User: The target is an ArsR family transcriptional regulator from Streptomyces, possibly a single domain of it, and the binder is a 64-residue minibinder.

Target sequence: MTTLRDRRVYRHAVLRCLYGAMERNRPEVSGTALREQLGLPDDDLGAACTYLVDEGLIMVDWTSHGTPATASLTHEGIRVMEGEEESDEAGPQG

Starting design: SEEEEKARLRERILDLVERMLERGGITPEFLAIFAAATRARIGNESPEVLREAVRKMEEYLANN

How does this design sit on the target?

Expert: All structures and outcomes here are computed predictions, not measurements. On the binder's first helix, Leu14 rests against target Arg5 and Val9, Asp15 and Glu18 form salt bridges with Arg5, and Leu21 lies against target His12, Ala13 and Arg16. Ile26, in the binder's loop, reaches target Arg16 and Arg24.

On the second helix, Phe34 sits against target Ala13 and Leu38, while Leu31, Ala35, Arg39 and Ile42 follow the target from Glu36 to Pro41, where a helix runs into a loop. Binder Arg41 pairs with target Asp6 and hydrogen bonds to Tyr10. This design is the first reference, meaning the best so far, on which each variant is built.

User: What does Leu14Tyr do in the binder?

Expert: Leu14Tyr scores far below the reference. Leucine fits against target Arg5 and Val9, and the larger, more polar tyrosine may not suit that spot. The variant cannot be placed reliably on the target, so its contacts are unknown.

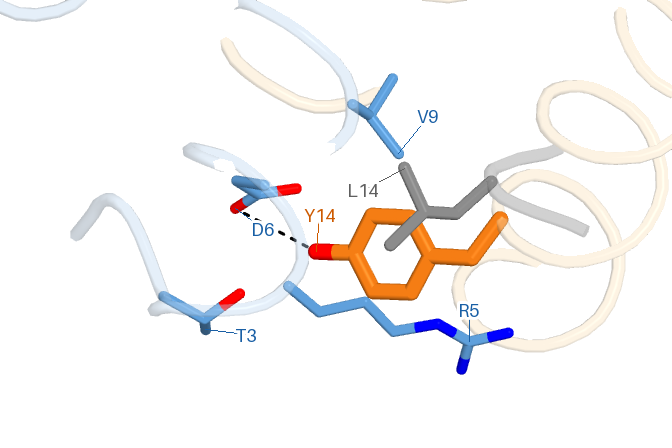
Leu14Tyr near target Arg5, Asp6 and Val9, with the old side chain gray, the new one orange and target residues blue. These views use one predicted model apiece and draw its polar contacts as dashes; some don't hold up in repeat predictions, and the text doesn't count them.

User: What about Leu21Glu/Glu22Ala/Leu31Lys?

Expert: Predicted affinity decreases sharply with Leu21Glu/Glu22Ala/Leu31Lys, and no dependable pose emerges. In the reference, Leu21 covers target His12, Ala13 and Arg16, Glu22 grazes Arg16, and Leu31 leans on target Gln37. Replacing packed leucines with charged residues plausibly costs nonpolar contact, but no single edit can be blamed.

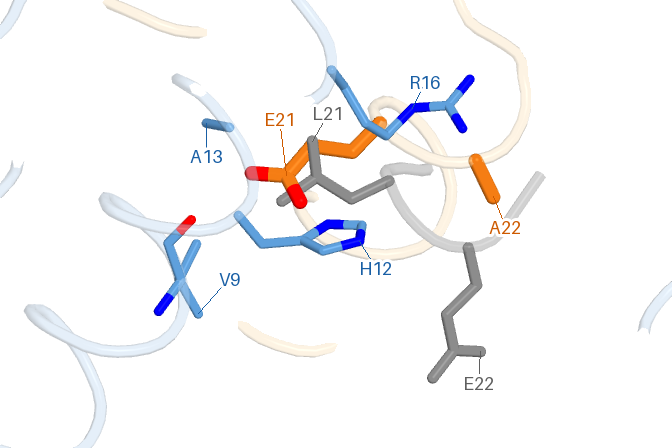
Leu21Glu and Glu22Ala beside target Val9, His12, Ala13 and Arg16.

User: And Glu18Asp/Glu22Arg/Leu31Val?

Expert: Glu18Asp/Glu22Arg/Leu31Val is strongly disfavored by the calculation. The shorter Asp18 loses the salt bridge to target Arg5 and the packing against Val9, and only brushes His12. Arg22 skims target His12 and Arg16, while Val31 still meets target Gln37. Elsewhere, binder Asp15, Ile26 and Arg39 lose their polar links to target Arg5, Arg24 and Glu36, respectively. Reduced reach at position 18 may contribute, though the edits are not separated.

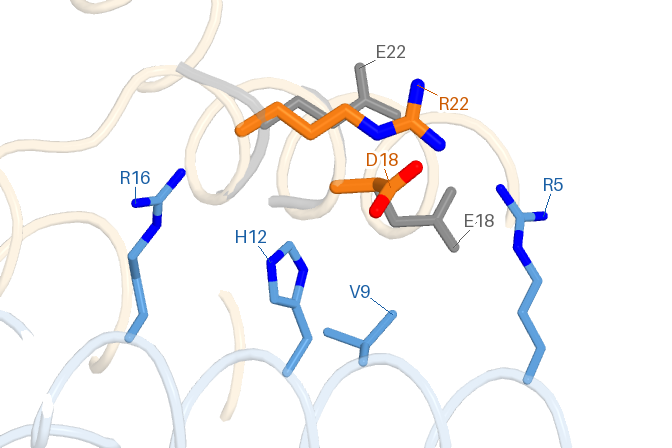
Glu22Arg and Glu18Asp with target Arg5, Val9, His12 and Arg16.

User: How does Ala35Ser fare?

Expert: Ala35Ser scores above the starting design and becomes the reference. Alanine sits against target Leu38, whereas serine lightly touches the target from Glu36 to Gly39. A small polar group may suit this helix end, but no new hydrogen bond appears, and the contacts do not really explain the gain.

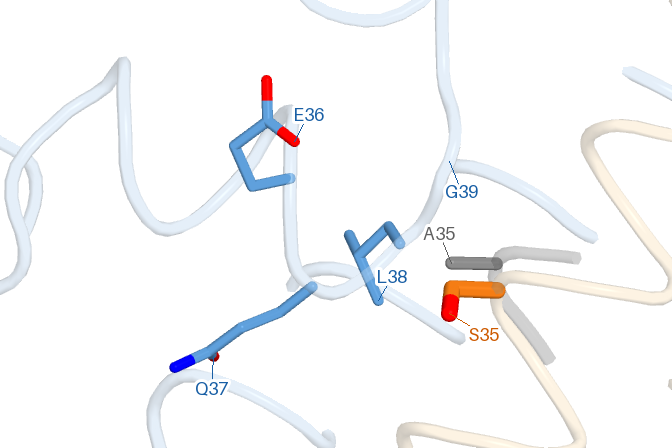
Ala35Ser beside target Glu36, Gln37, Leu38 and Gly39.

User: What happens with Phe34Ile?

Expert: The modelled interaction gets much weaker with Phe34Ile. The ring spans target Ala13 and Leu38, while isoleucine hardly reaches Leu38. Binder Ser35 gains a hydrogen bond to the backbone of target Glu36, but that does not compensate. Being nonpolar seems insufficient here without the ring's reach and shape.

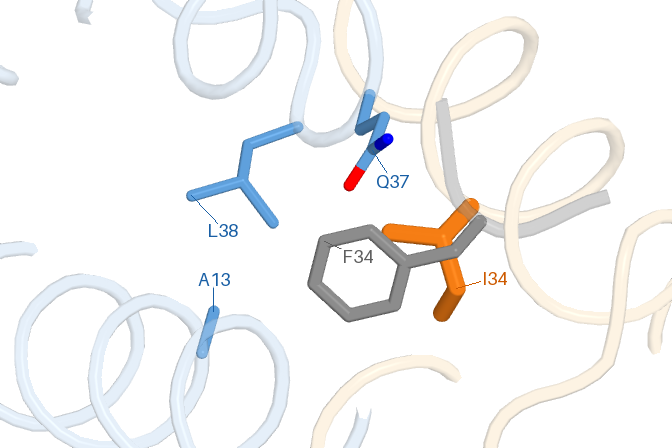
Phe34Ile with target Ala13, Gln37 and Leu38.

User: And Thr38Asn?

Expert: Predicted affinity increases with Thr38Asn, which joins Ser35 in the reference. Like threonine, asparagine lies against target Gly39, and it adds a hydrogen bond to the backbone of target Leu38. Binder Arg41 also regains its bond to target Tyr10. Backbone groups at a helix end often lack partners, so supplying one may be what helps.

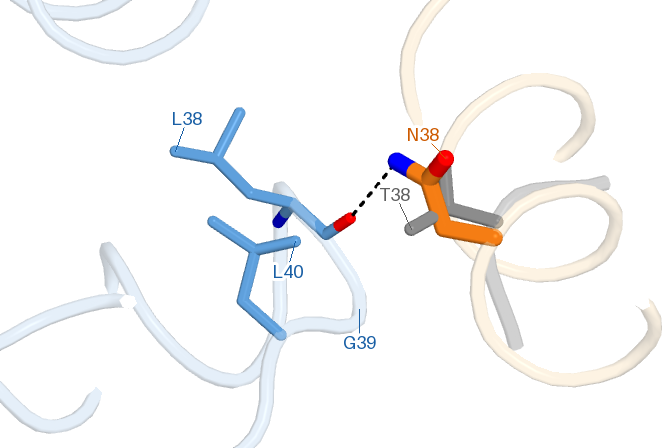
Thr38Asn near target Leu38, Gly39 and Leu40.

User: What does Ile26Trp do in the loop?

Expert: Ile26Trp scores about level with the reference and is not kept. Tryptophan retains contact with target Arg16 and extends to Cys17 and Leu38, but the backbone hydrogen bond to target Arg24 disappears. Binder Ile42 also picks up target Tyr10. The added packing and the lost bond may offset each other.

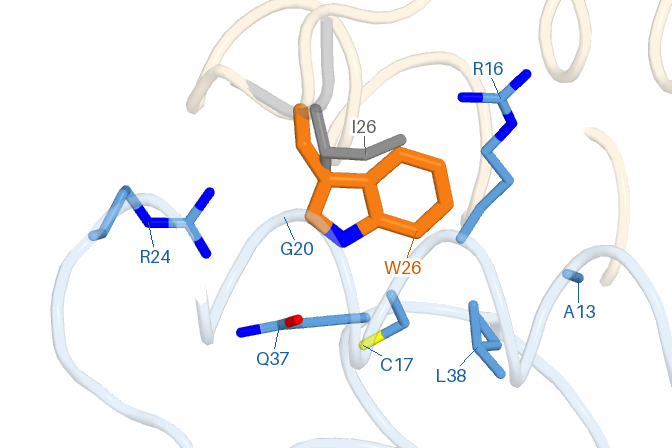
Ile26Trp among target Arg16, Cys17, Arg24 and Leu38.

User: How about Val17Leu/Ile26Thr/Asn38Thr?

Expert: Val17Leu/Ile26Thr/Asn38Thr is favored by the calculation and becomes the reference, with Ser35 retained. Leu17, like valine, only grazes target Val9. Thr26 preserves the contact with target Arg16 and the backbone hydrogen bond to Arg24. The restored Thr38 now bonds to the backbone of target Leu38, as asparagine does, and nestles against Leu38 and Gly39. Binder Arg41 loses its bond to target Tyr10. These modest shifts do not reveal which edit is responsible.

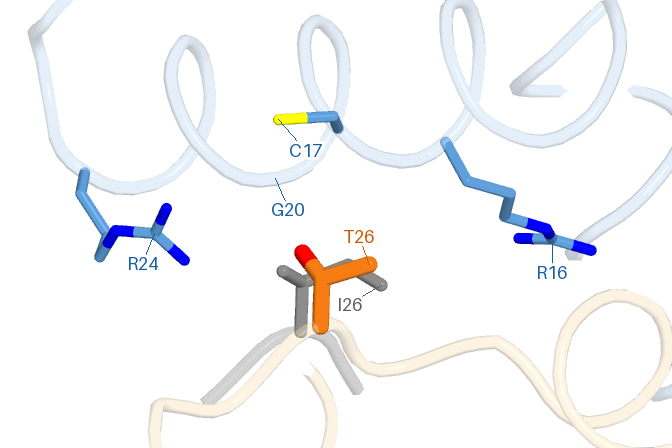
Ile26Thr with target Arg16, Cys17, Gly20 and Arg24.

User: What comes of Gly24Leu?

Expert: Gly24Leu decreases predicted affinity greatly. The glycine has only a glancing contact with target Arg16, and the variant has no trustworthy placement, so contacts offer little explanation. Glycine allows backbone angles that leucine resists, and the binder's loop may need them.

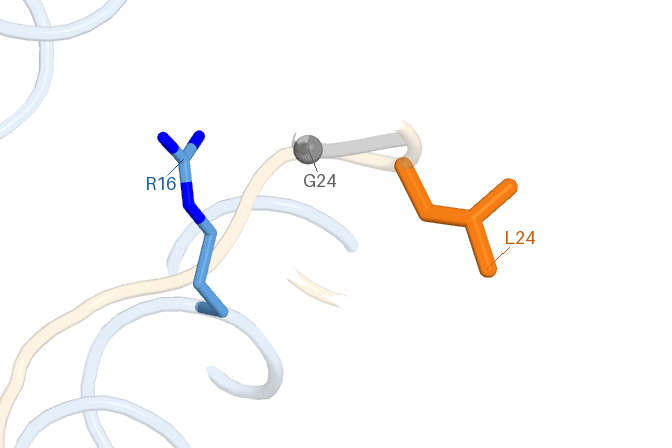
Gly24Leu laid onto the earlier design's pose, near target Arg16.

User: And Phe34Arg?

Expert: Phe34Arg scores far below the reference. The prediction settles on no clear arrangement, but a charged side chain is probably a poor replacement for a ring against nonpolar target Ala13 and Leu38. Together with the isoleucine result, this suggests that both shape and nonpolar character matter.

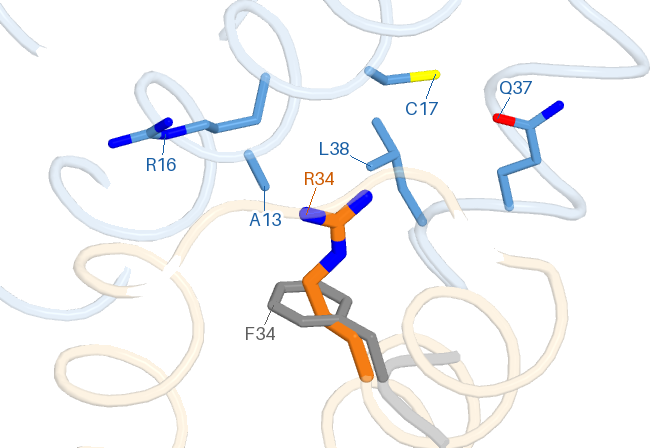
Phe34Arg with target Ala13, Arg16, Cys17, Gln37 and Leu38.

User: What about Glu11Arg/Leu14Lys/Leu21Ile?

Expert: The calculation heavily disfavors Glu11Arg/Leu14Lys/Leu21Ile and leaves its position uncertain. In the reference, Glu11 forms a salt bridge with target Arg5, Leu14 lies against Arg5 and Val9, and Leu21 covers the target helix from Val9 to Arg16. New positive charges near Arg5 could repel it, and isoleucine's branching could alter packing, but these effects cannot be told apart.

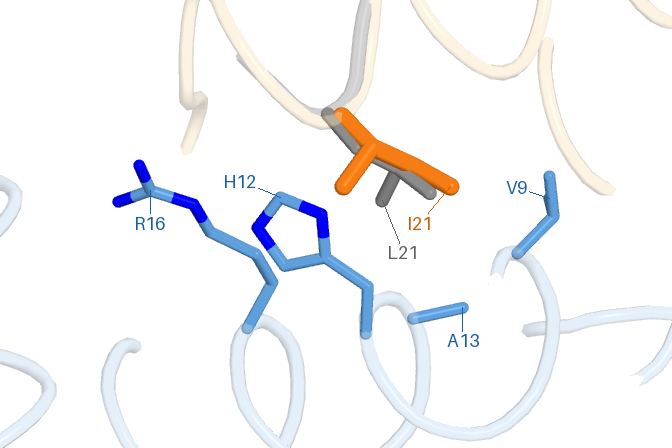
Leu21Ile laid onto the earlier design's pose, with target Val9, His12, Ala13 and Arg16.

User: How does Ser35Trp fare?

Expert: With Ser35Trp, the modelled interaction gets far weaker. Serine in this reference rests against target Leu38. Tryptophan instead meets target Gly39 and hydrogen bonds to the backbone of Glu36, while binder Thr38 and Arg39 lose their bonds to the target backbone. Its bulk probably displaces these neighbours, which would fit with alanine and serine both being accommodated.

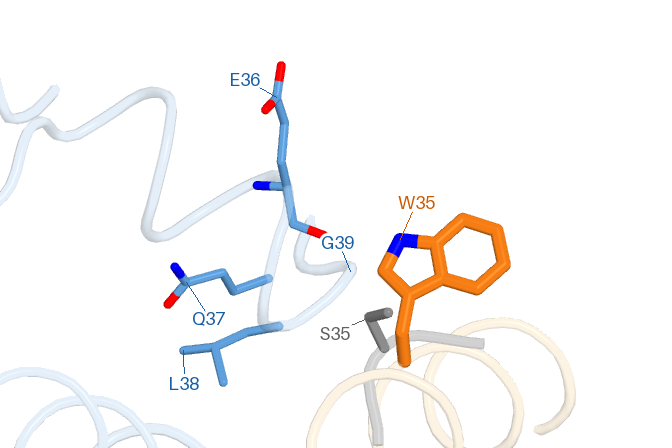
Ser35Trp beside target Glu36, Gln37, Leu38 and Gly39.

User: What does Leu14Tyr do on the current reference?

Expert: Leu14Tyr again scores far below the reference, this time with a pose to inspect. Tyrosine still lies against target Arg5 and Val9 and adds a hydrogen bond to the Arg5 backbone. However, binder Asp15 and Glu18 lose their salt bridges to Arg5, and binder Arg41 ends up near that like charge. Binder Thr38 also loses its bond to target Leu38. The larger ring appears to disturb the surrounding charge pairing.

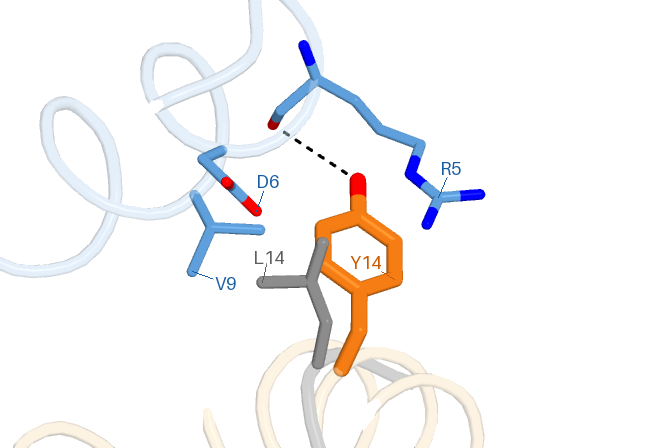
Leu14Tyr with target Arg5, Asp6 and Val9.

User: And Thr38Gln?

Expert: Thr38Gln leaves predicted affinity essentially unchanged, so threonine stays. Glutamine gives up the bond to the backbone of target Leu38 and lies against Tyr10, Gly39 and Leu40. Binder Ser35 gains contact with target Gln37, and binder Arg41 bonds to Tyr10 again. One set of contacts seems to substitute for the other.

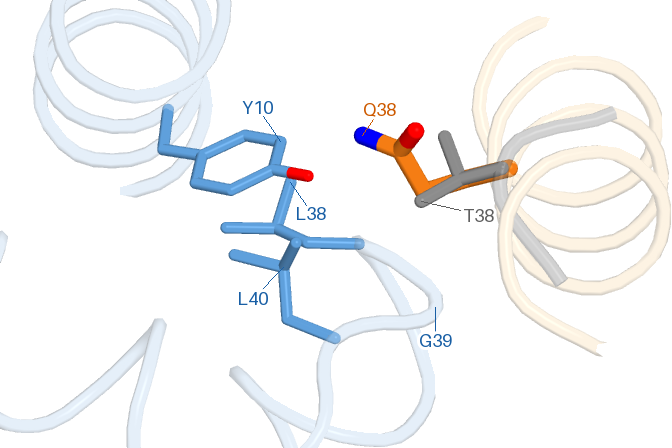
Thr38Gln among target Tyr10, Leu38, Gly39 and Leu40.

User: What happens with Leu21Val?

Expert: Leu21Val is neither favored nor disfavored, and the reference keeps leucine. Valine retains target His12, Ala13 and the backbone hydrogen bond to Arg16, but no longer packs against Val9 or Arg16. Binder Leu14 gains contact with target Asp6, and binder Glu22 adds a backbone hydrogen bond to Arg16, which may make up for the smaller side chain.

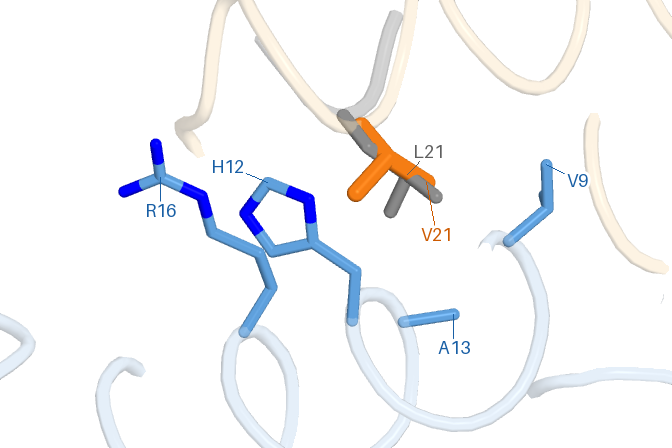
Leu21Val beside target Val9, His12, Ala13 and Arg16.

User: How about Asp15Tyr?

Expert: Asp15Tyr scores about the same as the reference and is not carried forward. The salt bridge to target Arg5 gives way to a faint touch. Binder Glu11 and Glu18 also pair with Arg5 in the reference, so this acid may be dispensable.

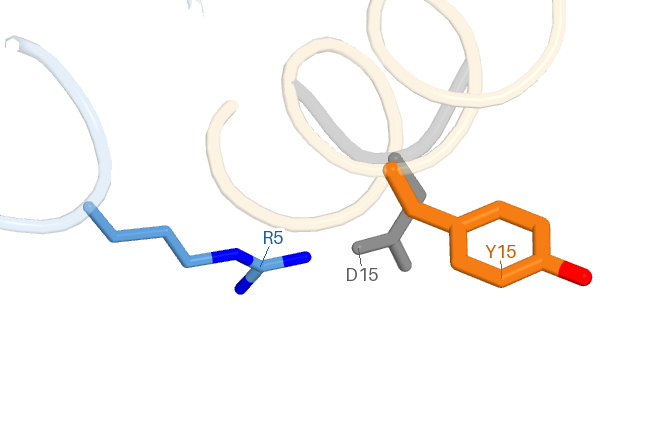
Asp15Tyr next to target Arg5.

User: Which design is best overall, and what does this target want from a binder?

Expert: The best design carries Val17Leu/Ile26Thr/Ala35Ser, with position 38 back at its original threonine. It scores far above the start, and its interface is predicted with confidence.

Final design: SEEEEKARLRERILDLLERMLERGGTTPEFLAIFSAATRARIGNESPEVLREAVRKMEEYLANN

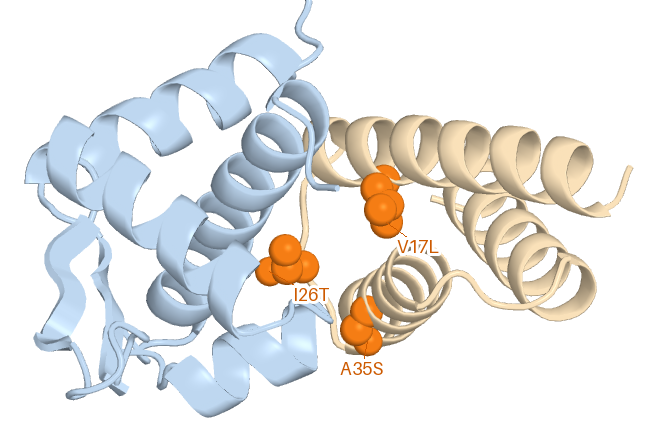
The whole final complex, with the target pale blue, the binder pale orange and the side chains that differ from the start as orange spheres.

The predictions favor a nonpolar core on the binder: leucine at 14 against target Arg5 and Val9, leucine or valine at 21 against target His12 and Ala13, and phenylalanine at 34 across target Ala13 and Leu38. Complementary charges surround it. Binder Glu11, Asp15 and Glu18 face target Arg5, though Asp15 can be spared, while binder Arg39 and Arg41 pair with target Glu36 and Asp6.

Where the target helix ends, the predictions favor a small residue at binder position 35, preferably serine, and accept neutral polar side chains at 38 that bond to the backbone or pack along the loop. In the binder's own loop, they favor glycine over leucine at 24 and tolerate varied side chains at 26. They disfavor tyrosine at 14, tryptophan at 35, and isoleucine or arginine at 34. Charging the packed leucine positions or shortening Glu18 also looks risky, although that evidence comes only from combined edits.